Biochemist: The target is a DUF971 domain-containing protein from a Dehalococcoidia bacterium.

Target sequence: MPHDNTISAIALNDGAVTITWADDTVSTLSAQYLRVNCACAECVEEWTNRKLLDPATVPTNLQAEDYLMVGKYAVQFLWSDGHYTGIYPFDMLRSLVDRQAASG

Starting nanobody, numbered sequentially: QVQLVESGGGLVQAGGSLRLSCAASGRTSSYPFMGWFRQAPGKEREFVAVVLWHYDYTDYAHSVKGRFTISRDNAKNTVYLQMNSLKPEDTAVYYCAVWRFYSRRNSADYWGQGTQVTVSS

Predicted structure:
Amino acid sequence: MPHDNTISAIALNDGAVTITWADDTVSTLSAQYLRVNCACAECVEEWTNRKLLDPATVPTNLQAEDYLMVGKYAVQFLWSDGHYTGIYPFDMLRSLVDRQAASG
Amino acid sequence: QVQLVESGGGLVQAGGSLRLSCAASGRTSSYPFMGWFRQAPGKEREFVAVVLWHYDYTDYAHSVKGRFTISRDNAKNTVYLQMNSLKPEDTAVYYCAVWRFYSRRNSADYWGQGTQVTVSS
Repeated sequence: MPHDNTISAIALNDGAVTITWADDTVSTLSAQYLRVNCACAECVEEWTNRKLLDPATVPTNLQAEDYLMVGKYAVQFLWSDGHYTGIYPFDMLRSLVDRQAASG
Repeated sequence: QVQLVESGGGLVQAGGSLRLSCAASGRTSSYPFMGWFRQAPGKEREFVAVVLWHYDYTDYAHSVKGRFTISRDNAKNTVYLQMNSLKPEDTAVYYCAVWRFYSRRNSADYWGQGTQVTVSS
């Protein structure tokens, strides 16, 4: 069955991003976790998928300062370290939630 | 700093087609959105289409949806606008643009020089 990863709401607070999905379930991810997993062209090399971002450079007190919805497709975050090029498709956010729970 | 070079504009009869190209150079990784705006005489510059680099997302102004297709060639840092079923109201200078934050408003960070598209009836 097709997986519906539509996001109905995002809340930013206290170094966390809280996602409300269309089925009203709620997921919480730390800003640091999201930032470390950024897949943009500044953080990941497109051709090799080599990680360009050194995770150690991401502050433990990182905040998500703002966000924008990119249609019904993705979320763009503005991080407190000034990084803004990260685009997180809804399916990617679901995968990050699942990965966090599995490592948990 | 990003440099944008448009090509492919011209004169075409209504119902015809044109393909615009925009080659980007410079620090393009800082600008995840690339696309097209247009400005007709006496009008404000308006959004036409956008594509994300490295993702399968596109969006269009209502007035061009179904007639125009934006696409990209990541290896060449080039974005294309295929314009089909052209109408006289599509007559405008078409500007390639890049921007940092998702927006359908005239808020691009860098602009090309523009290429004229003229659609005769």

Structural biologist: Every structure and outcome here comes from computation, with no affinity measured.

Biochemist: What does the first trial, S30T+P32N+H54Y on the nanobody, do?

Structural biologist: It is predicted to impair binding severely. In the starting design, our template, S30 hydrogen-bonds to the target's E42 and Y84, P32 rests on its T85, and H54 hydrogen-bonds to its E46. The variant has no reliable pose, so the blame cannot be divided.

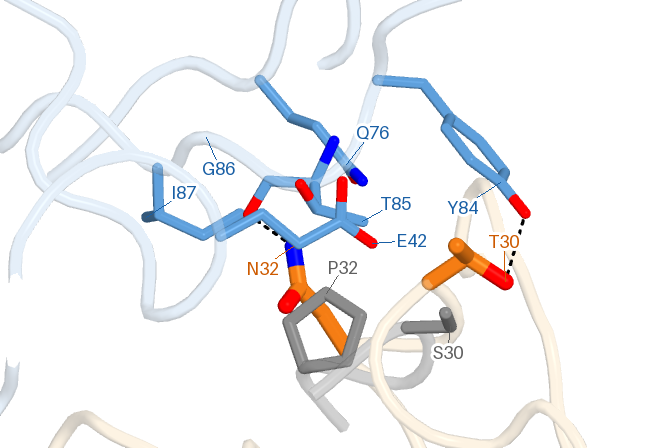
P32N and S30T near target E42, Y84 and T85, with old side chains gray, new ones orange and target residues blue. Here and below, any dashes link polar atoms that lie close in one sampled model; a bond that most other predictions lack is treated as absent in the text.

Biochemist: How about W53R+H54D+F101Y?

Structural biologist: These swaps are predicted to boost binding and become the template. In CDR2, W53 had no stable contact, whereas R53 forms a salt bridge with target E46. Position 54 trades its E46 contact for a hydrogen bond from D54 to the target's A41 backbone. In CDR3, Y101 keeps phenylalanine's packing on target L68 and Y84 and adds L78. Charge pairing plausibly helps, though no swap is isolated.

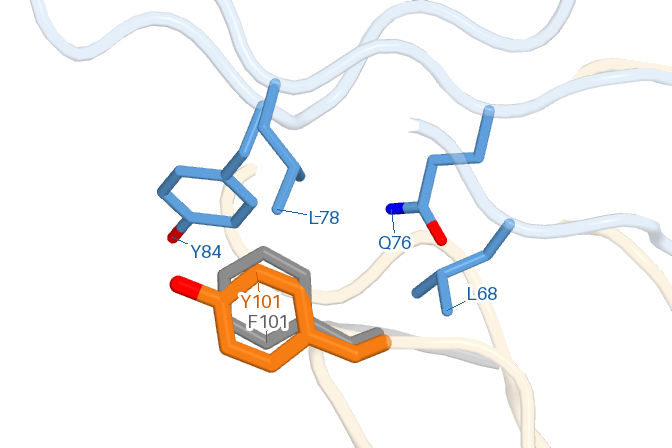
F101Y beside target L68, L78 and Y84.

Biochemist: And S29E+D54S+Y57A?

Structural biologist: Binding is predicted to diminish sharply, and no dependable pose emerges. Alanine lacks the ring that Y57 laid on target V70 and Y73, and serine may not reproduce D54's bond to target A41. E29 could also be repelled by the target's nearby E42.

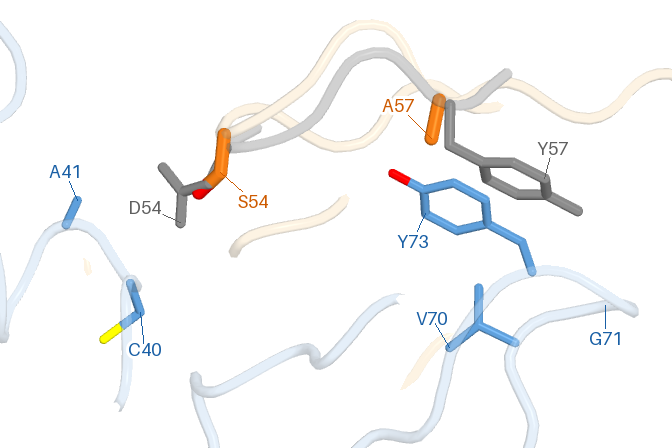
Y57A and D54S on the template's pose, near target A41, V70 and Y73.

Biochemist: What comes of P32G+Y55F?

Structural biologist: The pair is predicted to impair binding greatly, leaving the pose uncertain. P32 sat against target T85 and I87, and glycine may loosen CDR1. Y55 packed on target Y73, I87 and P89 and hydrogen-bonded to the I87 backbone. Phenylalanine keeps the ring but lacks the hydroxyl that probably makes that bond.

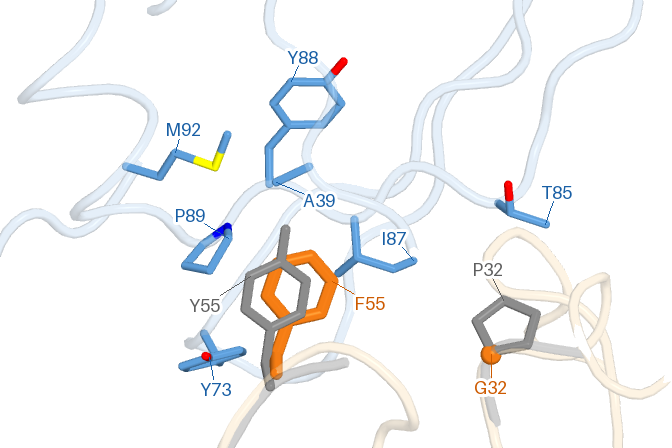
Y55F and P32G on the template's pose, near target Y73, T85, I87 and P89.

Biochemist: What about R53N+Y55G+Y57F?

Structural biologist: They are predicted to diminish binding heavily, with no trustworthy pose. Neutral asparagine cannot replace R53's salt bridge to target E46, and glycine strips away Y55's whole side chain. Those losses could mask any effect of F57, which keeps a ring for target V70 and Y73.

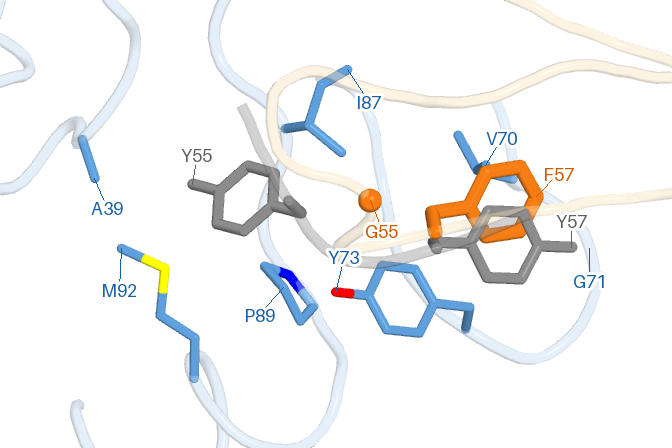
Y55G and Y57F on the template's pose, near target V70, Y73, I87 and P89.

Biochemist: How does D54I+Y101F fare?

Structural biologist: It is predicted to impair binding substantially. I54 packs against target C40 and A41 but gives up the backbone hydrogen bond. F101 retains target L68 and Y84 while losing L78. The added nonpolar contact seems not to compensate, although either swap could be responsible.

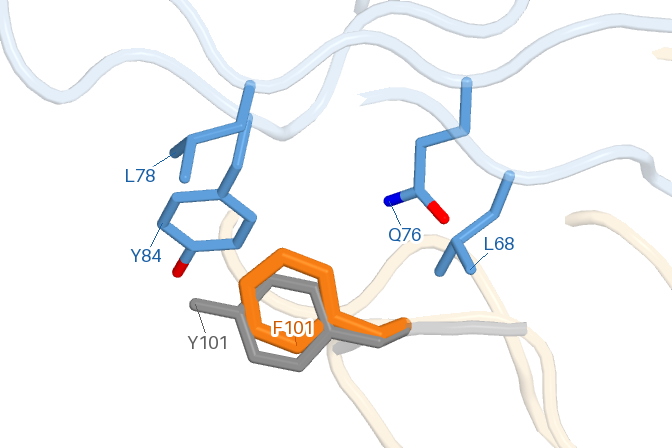
Y101F beside target L68, L78 and Y84.

Biochemist: What happens with R53Y+R100Y+Y102F?

Structural biologist: This trial is predicted to diminish binding steeply, and the pose is unresolved. R53 loses the charge that paired with target E46. R100 lay on target Y84, Y102 lay on target V70, and both made backbone hydrogen bonds with target Q76. Such bonds can survive a swap, but different side chains might shift the loop.

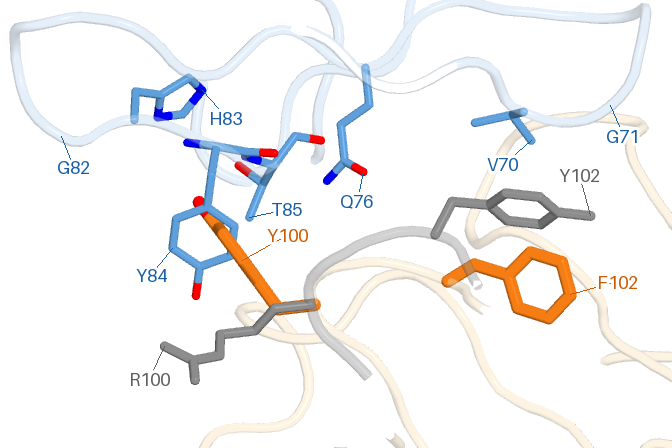
R100Y and Y102F on the template's pose, near target V70, Q76 and Y84.

Biochemist: And S30A+F33L+Y57W?

Structural biologist: That combination is predicted to improve binding, so it is the new template. W57 covers target V70 and Y73, as tyrosine did, and also reaches G71, so a broader ring may suit this patch. A30 preserves the backbone bond to target Y84, which needs no serine hydroxyl. L33 only grazes target Q76, giving up phenylalanine's packing there and on V70 and I87. Meanwhile the binder's L52 gains target V70, and its S29 hydrogen-bonds to target E42. The credit belongs to the set.

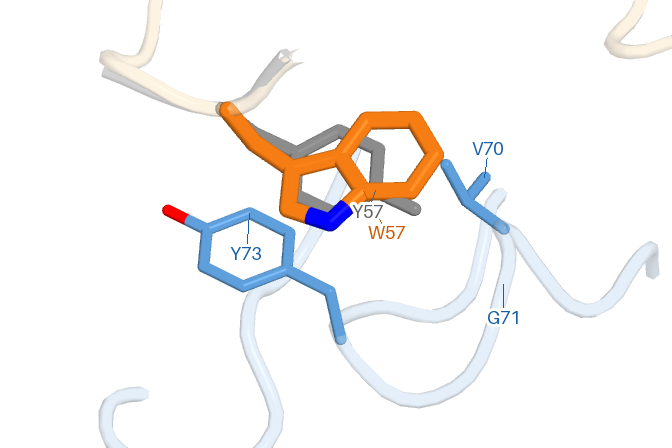
Y57W beside target V70, G71 and Y73.

Biochemist: Where does R27S+Y101F+Y102H lead?

Structural biologist: It is predicted to impair binding markedly, without a credible pose. Serine cannot maintain R27's salt bridge to target E42. F101 drops a hydroxyl near target L78, and H102 offers target V70 a smaller, more polar ring. Any of these could contribute.

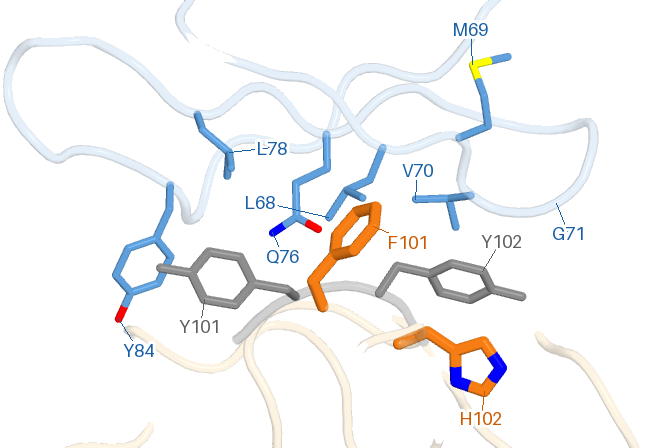
Y101F and Y102H on the template's pose, near target L68, V70, L78 and Y84.

Biochemist: What does Y55A+Y102H do?

Structural biologist: Binding is predicted to diminish drastically, and the nanobody cannot be placed reliably. Alanine is probably too short to span target Y73, I87 and P89 as Y55 did. Histidine again replaces the tyrosine on target V70, so the two effects remain entangled.

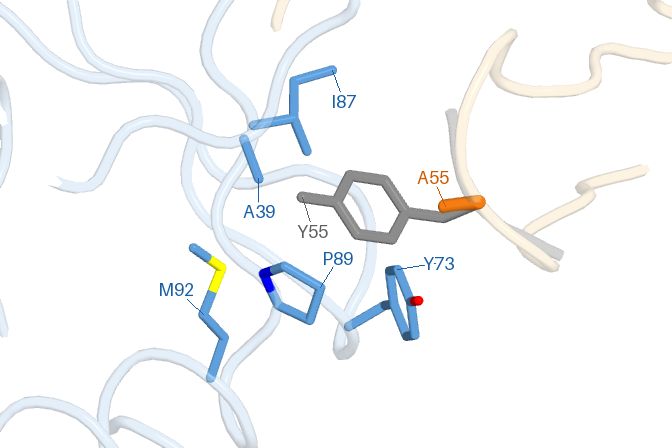
Y55A on the template's pose, near target Y73, I87 and P89.

Biochemist: How about R27K+S29T+L52K?

Structural biologist: These are predicted to impair binding badly, with the pose in doubt. K27 and T29 conserve the charge and hydroxyl that engaged target E42, though their shapes differ. L52 nestled against target V70, Y73 and I87, and putting a charge on that hydrophobic patch is my main suspect.

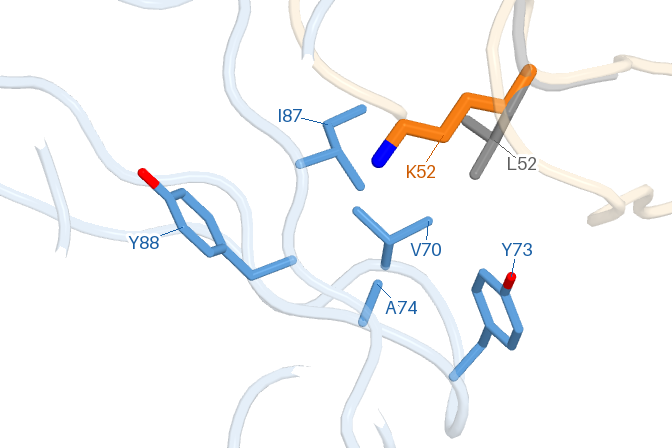
L52K on the template's pose, near target V70, Y73 and I87.

Biochemist: And L33I+R100S+Y101M?

Structural biologist: The trio is predicted to diminish binding greatly and yields no firm pose. L33 had little contact to lose. Serine lacks R100's long side chain against target Y84, and methionine removes Y101's ring from target L68, L78 and Y84, so the damage more likely lies in CDR3.

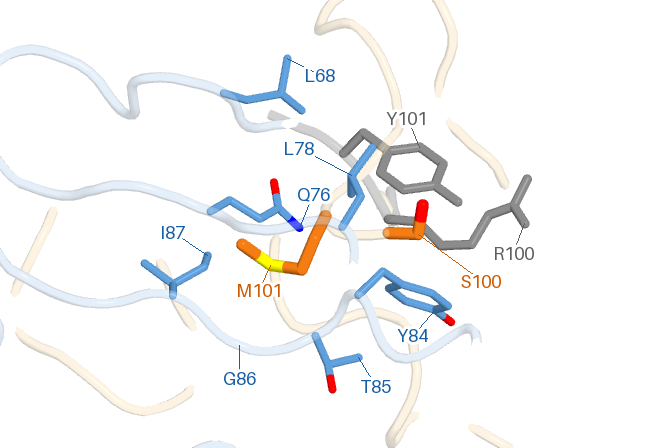
Y101M and R100S on the template's pose, near target L68, Q76, L78 and Y84.

Biochemist: What is the effect of S29A+L52V?

Structural biologist: It is predicted to impair binding considerably. A29 loses serine's hydrogen bond to target E42, and the shorter V52 keeps target I87 but no longer reaches V70 or Y73. The binder's R27 also loses its salt bridge to E42, and framework N74 its hydrogen bond to target E46. Two small trims appear to unsettle contacts beyond their own.

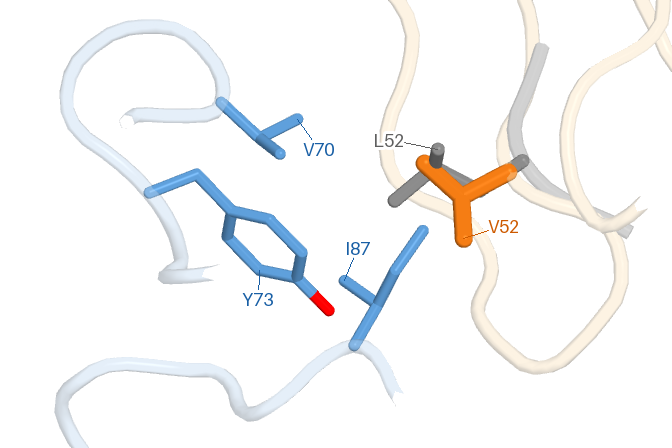
L52V beside target V70, Y73 and I87.

Biochemist: What about R27D+A30V+W57M?

Structural biologist: This set is predicted to diminish binding severely, with no convincing pose. D27 turns attraction to target E42 into likely repulsion. Branched V30 might crowd the backbone bond to target Y84, and methionine lacks W57's flat face for target V70, G71 and Y73.

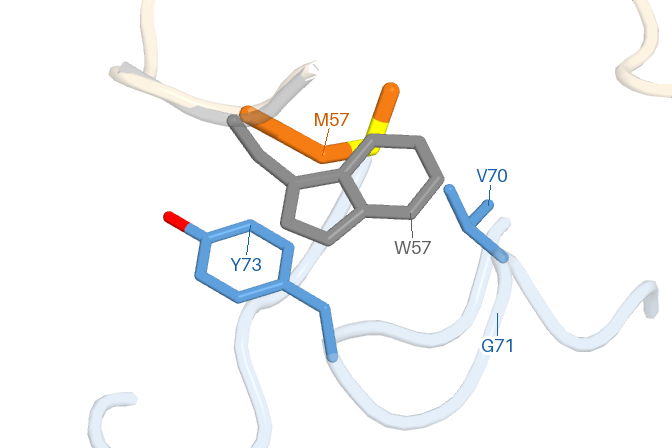
W57M on the template's pose, near target V70, G71 and Y73.

Biochemist: How does R53S+Y101N turn out?

Structural biologist: The swaps are predicted to impair binding sharply, and the pose is unsettled. Small polar residues replace both the arginine paired with target E46 and the ring against target L68, L78 and Y84, plausibly weakening two loops' holds at once.

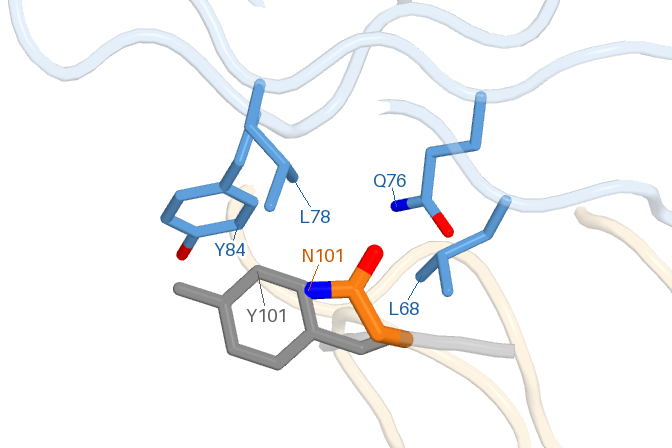
Y101N on the template's pose, near target L68, L78 and Y84.

Biochemist: And L33V+S107D?

Structural biologist: Together they are predicted to boost binding and are carried into the template. L33 brushed target Q76, and V33 merely brushes target I87. Position 107 has no consistent target contact before or after, and the binder's S29 loses its packing on target E42 while keeping the hydrogen bond. The contacts do not explain this gain.

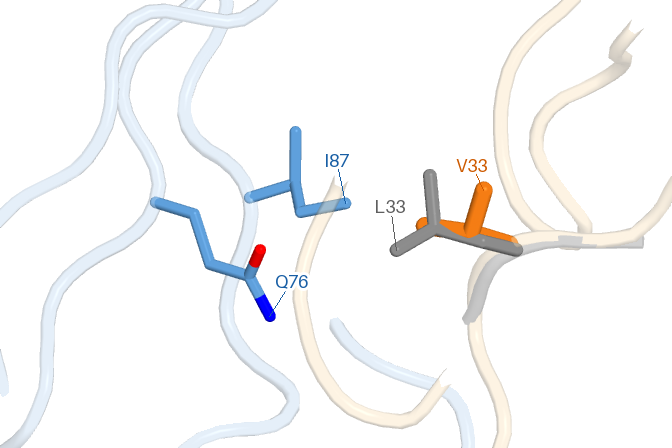
L33V beside target Q76 and I87.

Biochemist: What comes of Y55V+Y101A?

Structural biologist: Binding is predicted to diminish heavily, with no reliable pose. Valine has neither Y55's reach across target Y73, I87 and P89 nor its hydroxyl. Alanine likely leaves a gap where Y101 met target L68 and Y84.

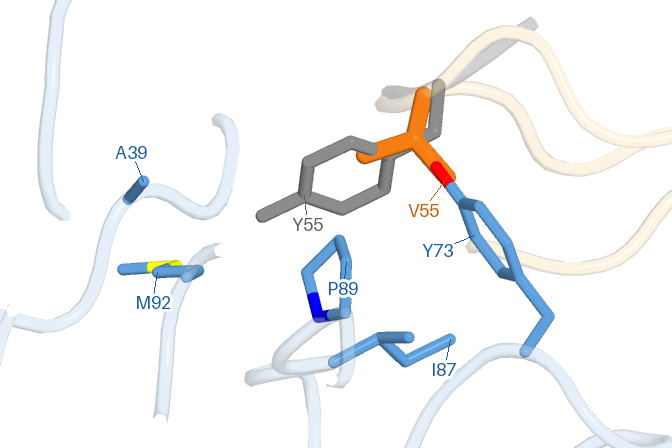
Y55V on the template's pose, near target Y73, I87 and P89.

Biochemist: What does R27P+L52M+Y101M do?

Structural biologist: It is predicted to impair binding greatly, leaving the placement doubtful. Proline removes R27's salt bridge to target E42 and may distort CDR1. The methionines are hydrophobic, but may not match the shapes of L52 on target V70, Y73 and I87, or Y101 on target L68 and Y84.

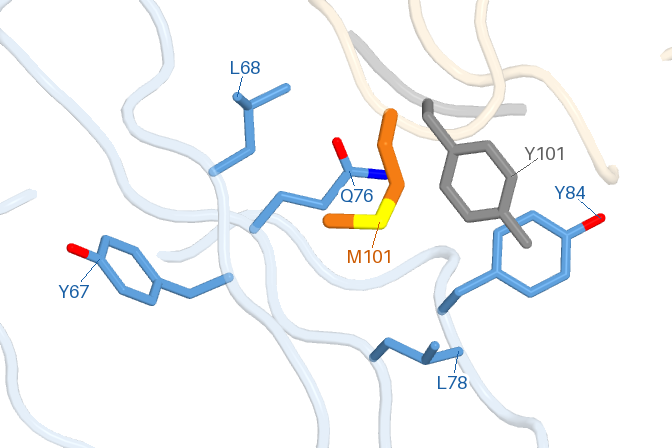
Y101M near target L68, L78 and Y84.

Biochemist: Which design is best overall?

Structural biologist: The template carrying S30A+F33V+W53R+H54D+Y57W+F101Y+S107D. It is predicted to improve binding greatly over the start, with a confidently modelled interface.

Its sequence: QVQLVESGGGLVQAGGSLRLSCAASGRTSAYPVMGWFRQAPGKEREFVAVVLRDYDWTDYAHSVKGRFTISRDNAKNTVYLQMNSLKPEDTAVYYCAVWRYYSRRNDADYWGQGTQVTVSS

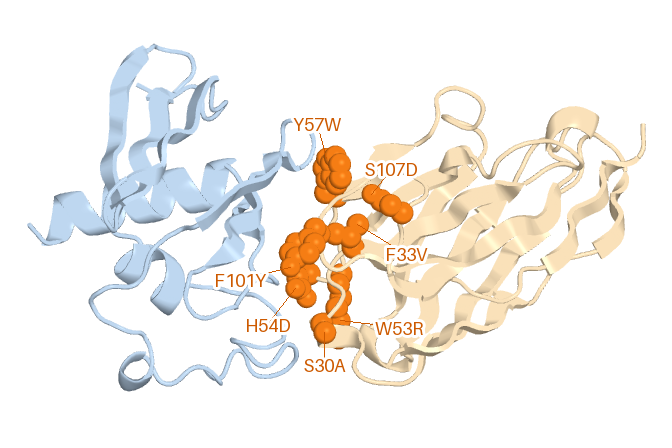
The whole final complex, with the target pale blue, the binder pale orange and side chains that differ from the start as orange spheres.

Biochemist: So what does this target want from a binder?

Structural biologist: The predictions favor large nonpolar side chains on the target's V70, Y73, I87 and P89 patch, supplied by the binder's L52, Y55, W57 and Y102, with P32 also on I87. The binder's R100 and Y101 cover target Y84, and Y101 also meets L68.

They also favor positive charges and hydrogen-bond donors at the acidic residues: binder R27 and S29 for target E42, and binder R53 and N74 for target E46. Binder D54 and Y55 bond to the target's backbone, while A30, R100 and Y102 make backbone bonds of their own. Position 33 can be as small as valine.

They disfavor shrinking the packing residues, putting a charge at binder position 52, removing those arginines or placing acids beside target E42. Since every trial combines swaps, each single-position preference remains an inference.